The target was a bacterial cytoplasmic protein, or possibly one domain of it, with the sequence: MEQTTNKYGNQYLELAHKASSSHKTEILTTDLCGCFYCEQTFLPSEIEEWIEEKIGETAICPKCGIDSVLSSKFPITDKLFLDKMNKYWF

The starting binder was a nanobody (VHH) of 124 residues, with the sequence: QVQLQESGGGLVQAGGSLRLSCTTSGFTRISYVISWFRQAPGEEREFVGAIAGVRGKTDYADSVKGRFTISRDNAKNTFYLQMNSLKTEDTAVYYCAKADVHPIVYDEDDYDYWGQGTQVTVSS

Modelled complex:
């Protein structure tokens, strides 16, 4: 019996969340970023603030000021993805 | 360096009220959870309640639901535990703790940073 796969299940949302911190190298090498709090997209060059972590740095969204930024490694242009991330984490 | 410091503990009669404070510093993350735990002598530390940092969602242990309220004052970098209708079984050392996670988590092992605790004693 073929199971219907839930697009963006909980494990995937948790994987994406882990990739939303200590990720400066990934963010600076991507062509687009997205925020799962305000659900807007922006260029990496628009990022003005970073949080220093023990290892690496975490981007702050330039639109809303929340530390919820992902690179285009994730489907940040799919509103369903951002909506699910927002609902799951916020 | 994340620091948490509890204050406001003391002796109070049953039925009374007390407000604990958790003064914070060194927070770098915007998305986090602050919780209160308590430990009575000879017992394990138990969850009391928590507040999520971004949207302020709260949750409470059943034993305190309706009597205790968590709030915050961002201007003072302080979280509060308002304890009303206190009972002798609320006697414990109260700790505030922080986790850099969502959603609210309930195990003491999920929390990375802890204060030193403040004693609350409820007399009959």
């Amino acid at each position: 019996m073929e199971q219907t796969t839930n697009k963006y299940g909980n494990q995937y949302l948790e994987l994406a969340h882990k990739a939303s911190s200590s990720h400066k190298t990934e963010i600076l090498t991507t062509d687009l970023c997205g925020c799962f709090y305000c659900e807007q997209t922006f260029l990496p060059s628009e990022i003005e603030e970073w949080i220093e972590e023990k290892i690496g740095e975490t981007a702050i969204c330039p639109k809303c000021g929340i530390d919820s930024v992902l690179s285009s490694k994730f489907p940040i242009t799919d509103k369903l993805f951002l909506d699910k991330m927002n609902k799951y984490w916020f | 360096q994340v620091q948490l410091q509890e204050s406001g503990g003391g002796l109070v009669q049953a039925g009374g009220s007390l407000r604990l404070s958790c003064t914070t510093s060194g927070f770098t993350r915007i998305s986090y959870v602050i919780s209160w735990f308590r430990q009575a002598p000879g017992e394990e530390r138990e969850f009391v309640g928590a507040i999520a940092g971004v949207r302020g969602k709260t949750d409470y242990a059943d034993s305190v639901k309706g009597r205790f309220t968590i709030s915050r004052d961002n201007a003072k970098n302080t979280f509060y535990l308002q304890m009303n209708s206190l009972k002798t079984e609320d006697t414990a050392v109260y700790y505030c703790a922080k986790a850099d996670v969502h959603p609210i988590v309930y195990d003491e092992d999920d929390y990375d940073y802890w204060g030193q605790g403040t004693q609350v004693t409820v007399s009959s």

The site on the target comprised H17, Y88 and W89 in helices, I51, E52 and T58 in strands, and S21, F36, Y37, E53, G65, I66, D67 and F90 in loops. Residues are numbered sequentially along each chain, not by an antibody convention. All structures and outcomes described here were computed, not measured, and real binding may differ. The starting nanobody could not be placed on the target with confidence. Each mutant was made from, and compared with, the best design at that point, termed the parent.

Following R55K+P103R, the complex with the target was predicted to be more stable. The nanobody now adopted a well-defined pose, in which K55 of CDR2 lay against target Y37 and F90. In CDR3, R103 formed a salt bridge with target E14, hydrogen-bonded to Y88 and packed against Y88 and W89. Arginine offers reach, hydrogen-bond donors and a flat group that sits well on aromatic rings, all of which proline lacks, although the gain could not be divided between the two mutations. Both were carried forward.

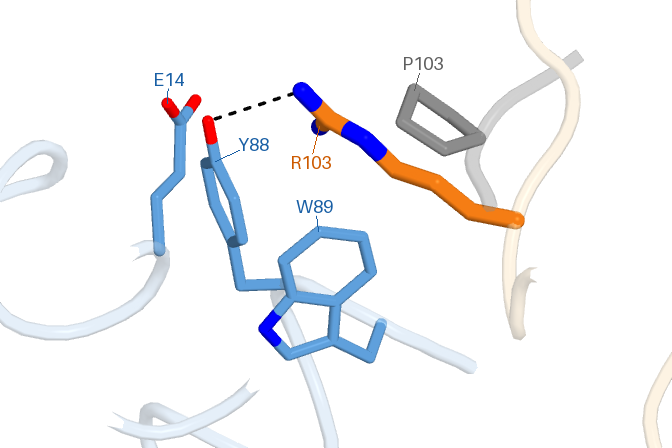
Binder mutation P103R beside target E14, Y88 and W89, with the old side chain in gray, the new one in orange and target residues in blue. Here and below, any dashes link polar atoms that lie close in one sampled model; some don't hold up in repeat predictions, and the text doesn't count them.

Binding was next examined for the R103N mutant, and the predicted result was a loss relative to the parent. The arginine had spanned target E14, Y88 and W89, whereas the mutant had no reliable placement. Asparagine can form hydrogen bonds, but it is neutral and was probably too short to do the same work.

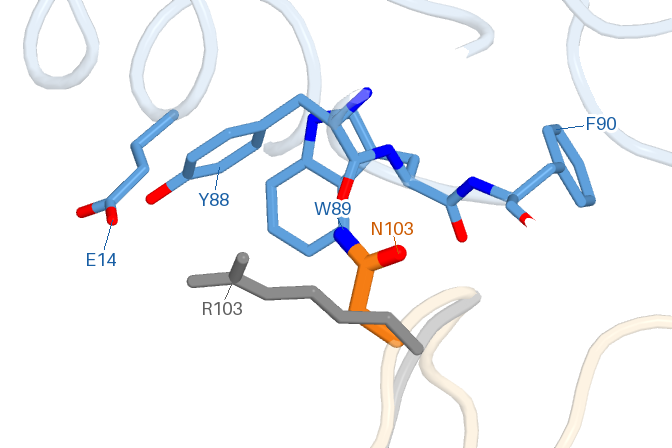
Binder mutation R103N, overlaid on the parent's pose, with target E14, Y88, W89 and F90.

When the binder acquired I30S+V101A, the modelled complex became much less stable, and its pose was uncertain. In the parent, I30 of CDR1 had packed against target I60 and I66 while its backbone hydrogen-bonded to D67, and V101 of CDR3 had only grazed target H17. Both mutations removed nonpolar bulk, so poorer packing was a plausible cause, but this mutant alone could not show which mattered more.

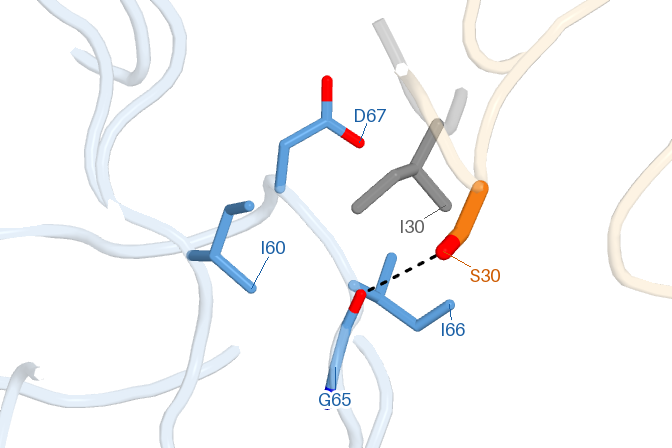
Binder mutation I30S beside target I60, G65, I66 and D67.

The predicted effect of R103I was weaker binding, and no dependable pose emerged. Isoleucine might in principle have rested on the rings of target Y88 and W89, but its side chain could reproduce neither the hydrogen bond to Y88 nor the salt bridge with E14. Hydrophobicity alone appeared insufficient at this position.

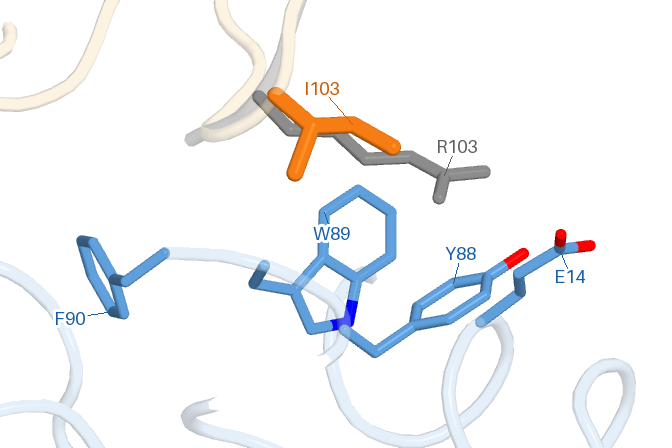
Binder mutation R103I beside target E14, Y88, W89 and F90.

Following R103Y, the complex was predicted to be less stable. Tyrosine is large, planar and able to donate a hydrogen bond, yet the arrangement that arginine had made with target E14, Y88 and W89 gave way to an ill-defined pose. A rigid, neutral ring was apparently no substitute for a flexible chain with a charged tip.

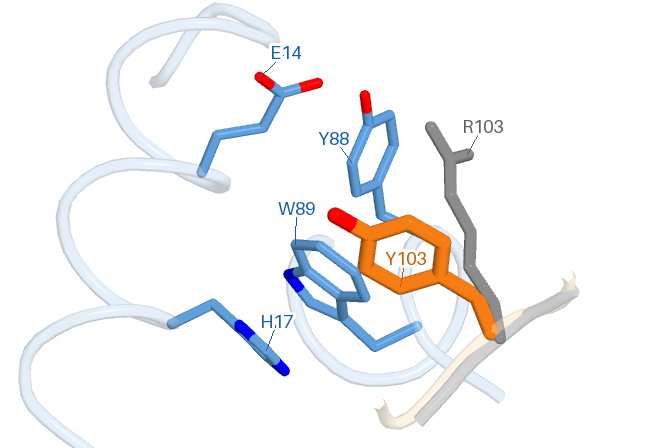
Binder mutation R103Y, overlaid on the parent's pose, with target E14, H17, Y88 and W89.

For the R29H mutant, computed binding showed a loss relative to the parent. R29 in CDR1 had lain against target I51 and formed salt bridges with E53 and D67, and without it the nanobody was no longer placed convincingly. Histidine is shorter and mostly uncharged at neutral pH, which probably made it a poor partner for this acidic patch.

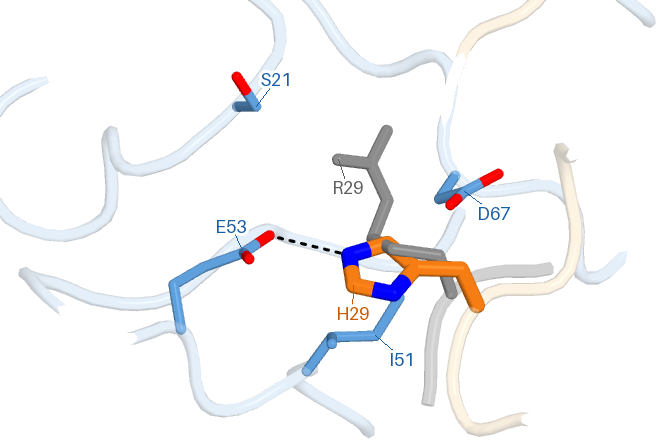
Binder mutation R29H beside target S21, I51, E53 and D67.

With I30M+H102W in the binder, the complex was expected to be much less stable. In the parent, H102 of CDR3 had hydrogen-bonded to target H17 and the backbone of D67 while nestling among H17, F36, W89 and F90, and binder I30 had rested on target I60 and I66. The mutant had no settled pose. Tryptophan may have been too large for the histidine's niche, and flexible methionine may have packed less well than isoleucine, but their effects could not be separated.

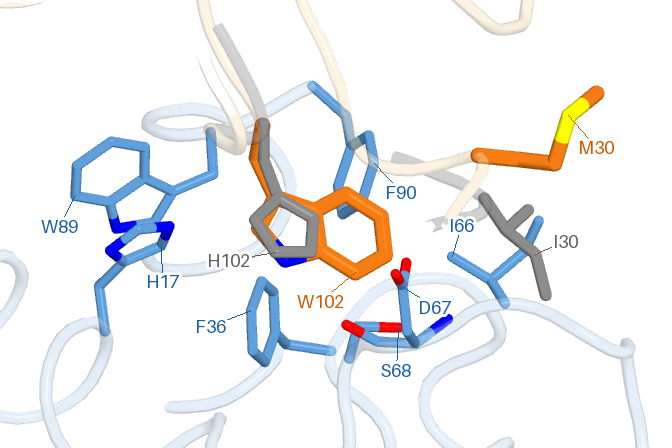
Binder mutations I30M+H102W, overlaid on the parent's pose, with target H17, F36, I66, D67, W89 and F90.

The expected effect of H102L was that binding weakened, and the pose again became unreliable. Leucine is close to histidine in size and compatible with aromatic neighbours such as target W89 and F90, but its side chain cannot hydrogen-bond to H17 or D67. The result suggested that this niche required polar interactions as well as filling.

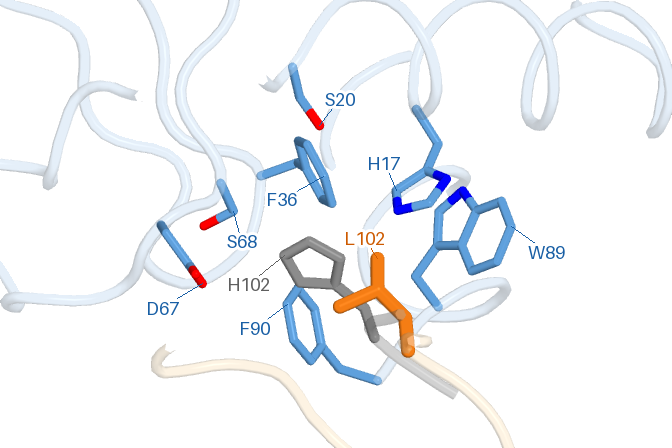
Binder mutation H102L among target H17, F36, D67, W89 and F90.

Following I30S alone, the modelled complex was less stable and lacked a clear binding geometry. A small polar serine presumably could not replace the packing of isoleucine against target I60 and I66. The loss was smaller than for I30S+V101A, made from the same parent, implying that binder V101 contributed something despite its light contact with the target.

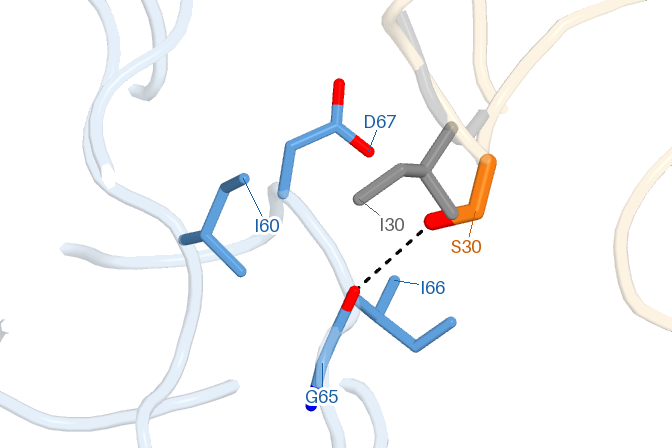
Binder mutation I30S with target I60, G65, I66 and D67.

When binding was examined for the G53S mutant, the prediction was a large gain over the parent. Neither glycine nor serine at this CDR2 position made persistent contact with the target, but nearby binder K57 gained a hydrogen bond to the backbone of target F90. Serine allows fewer backbone conformations than glycine and may have steadied the loop in a favourable shape, although the contacts did not establish this. G53S was retained in the new parent, alongside R55K+P103R.

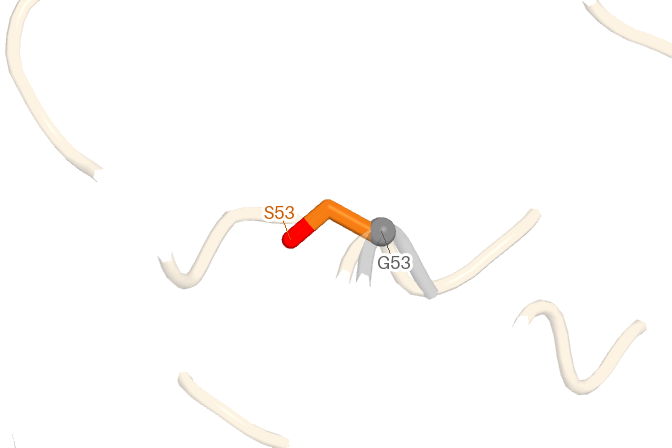
Binder mutation G53S, with no target residue near enough to be drawn.

Once the binder acquired R29L, the predicted complex was much less stable. Leucine packed against target I51, E53 and T58, and binder I30 gained contact with target I51, but the salt bridges to E53 and D67 disappeared. So did the bond from binder K57 to target F90. Together with R29H, this suggested that position 29 needed a long, positively charged side chain, for which extra packing did not compensate.

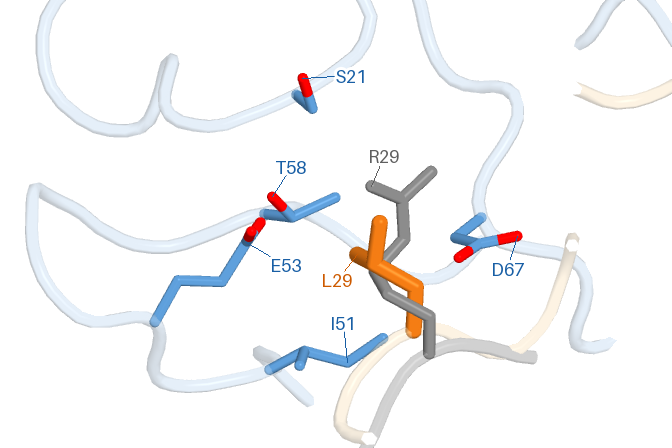
Binder mutation R29L beside target S21, I51, E53, T58 and D67.

The computed effect of S31G was much stronger binding. S31 in CDR1 had hydrogen-bonded to target D67 through both backbone and side chain, and glycine kept only the backbone interaction. Meanwhile, binder H102 gained packing and a side-chain hydrogen bond with D67, while ceasing to pack against target H17 and F36. Removing the serine side chain may have freed D67 to engage the histidine, so that giving up a hydrogen bond improved the wider arrangement. S31G was carried forward into the parent.

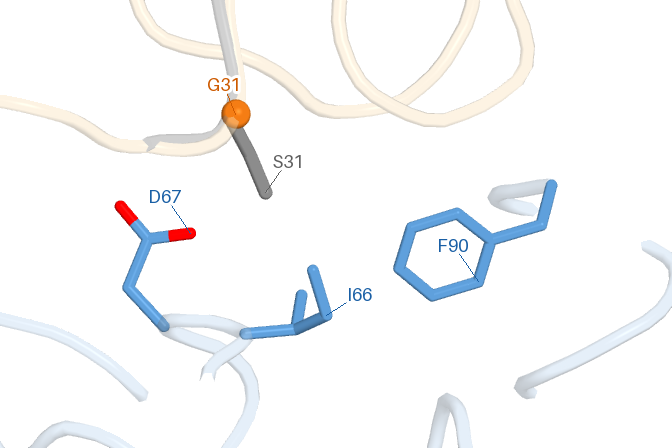
Binder mutation S31G beside target I66, D67 and F90.

Following H102R, the complex was predicted to be much less stable. Arginine preserved the hydrogen bonds to target H17 and the D67 backbone, still packed against D67, W89 and F90, and formed a salt bridge with D67. These local contacts did not explain the loss. However, neighbouring binder R103 lost its hydrogen bond to the backbone of target Y88, hinting that the longer side chain was accommodated at a cost to the rest of CDR3.

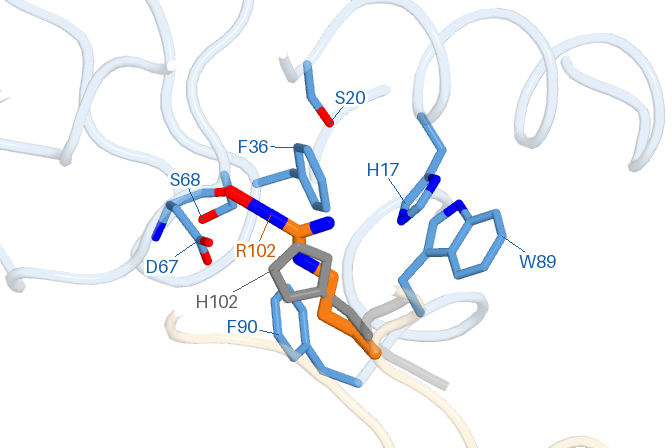
Binder mutation H102R among target H17, F36, D67, W89 and F90.

For the K55V mutant, predicted binding was about level with the parent. Lysine at this stage packed against target Y37, whereas valine lay against F90, and binder I30 regained contact with target I60. One nonpolar contact seemed to serve about as well as another, with little need for charge at position 55. As there was no clear gain, the parent kept K55.

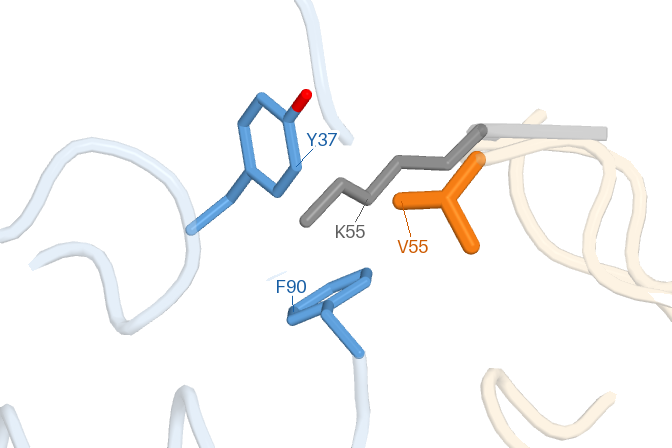
Binder mutation K55V beside target Y37 and F90.

With I30T in the binder, the modelled complex was much less stable. Threonine kept the backbone hydrogen bond to target D67 and added bonds to that residue's backbone and side chain, while binder R29 gained packing on it. The isoleucine's packing against target I66 and D67, however, was lost. As with serine, a smaller polar residue appeared unable to replace nonpolar contact, perhaps because new hydrogen bonds must also repay the cost of shedding water.

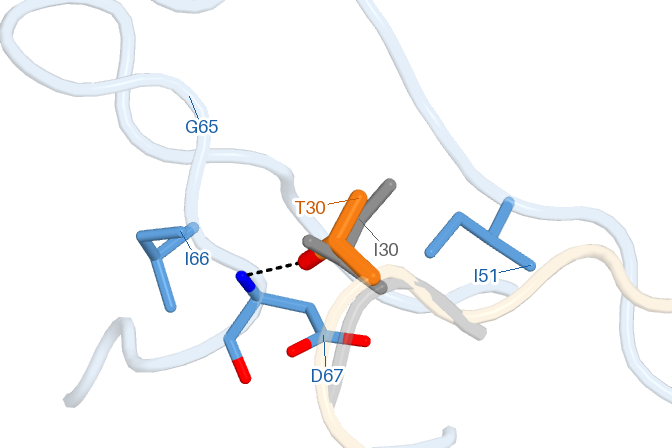
Binder mutation I30T beside target I51, G65, I66 and D67.

The predicted effect of R103Y, now made in the parent containing G53S and S31G, was much weaker binding. In this parent, arginine packed against target Y88 and W89, hydrogen-bonded to the side chain and backbone of Y88, and paired backbone to backbone with W89. Tyrosine retained only the packing on W89, and binder H102 lost its bond to the backbone of target D67. Because the salt bridge with target E14 was already absent from this parent, the advantage of arginine probably lay in its fit and hydrogen bonding around Y88 and W89.

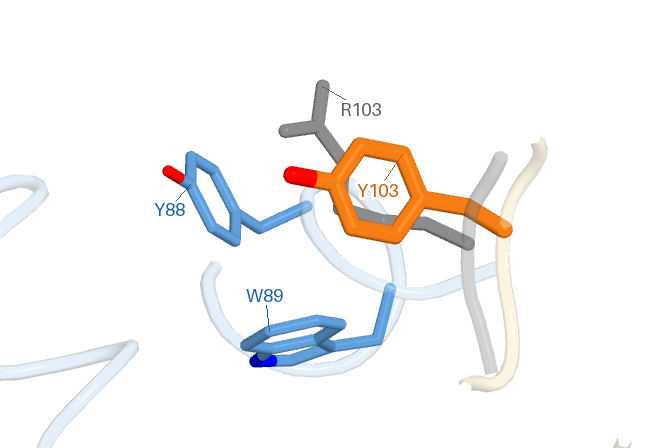
Binder mutation R103Y beside target Y88 and W89.

The best design overall was S31G+G53S+R55K+P103R, which had a confidently modelled interface and was predicted to bind far better than the starting nanobody. Its sequence was: QVQLQESGGGLVQAGGSLRLSCTTSGFTRIGYVISWFRQAPGEEREFVGAIASVKGKTDYADSVKGRFTISRDNAKNTFYLQMNSLKTEDTAVYYCAKADVHRIVYDEDDYDYWGQGTQVTVSS

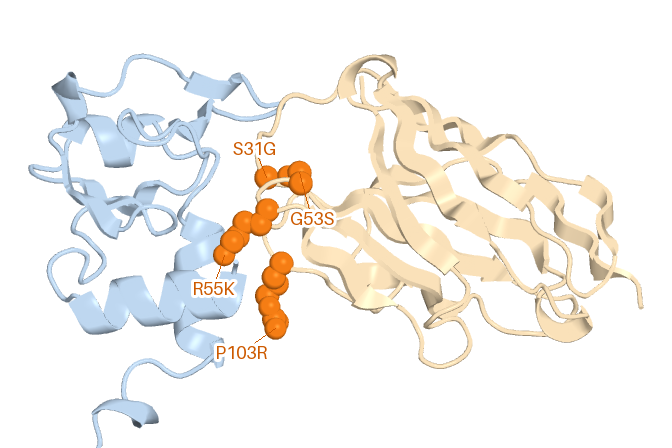
The whole final complex, with the target in pale blue, the binder in pale orange and side chains that differ from the start as orange spheres.

Taken together, the predictions favoured a binder that surrounded target D67 from CDR1 and CDR3 while covering the aromatic surface of Y88, W89 and F90. In CDR1, they favoured arginine at 29 to pair with target E53 and D67, isoleucine at 30 to pack against target I66, and glycine at 31 to engage D67 through the backbone alone. In CDR3, they favoured a compact, hydrogen-bonding histidine at 102 between target H17 and D67, arginine at 103 against target Y88 and W89, and, less certainly, valine at 101. In CDR2, serine at 53 seemed to help indirectly, and position 55 accepted lysine or valine; V54 packed against target Y37, I66 and F90 but was never varied. The predictions argued against removing the charge at 29, placing small polar residues at 30, exchanging H102 for an aliphatic or longer side chain, and replacing R103 with a neutral residue, even where the substitution brought new contacts of its own.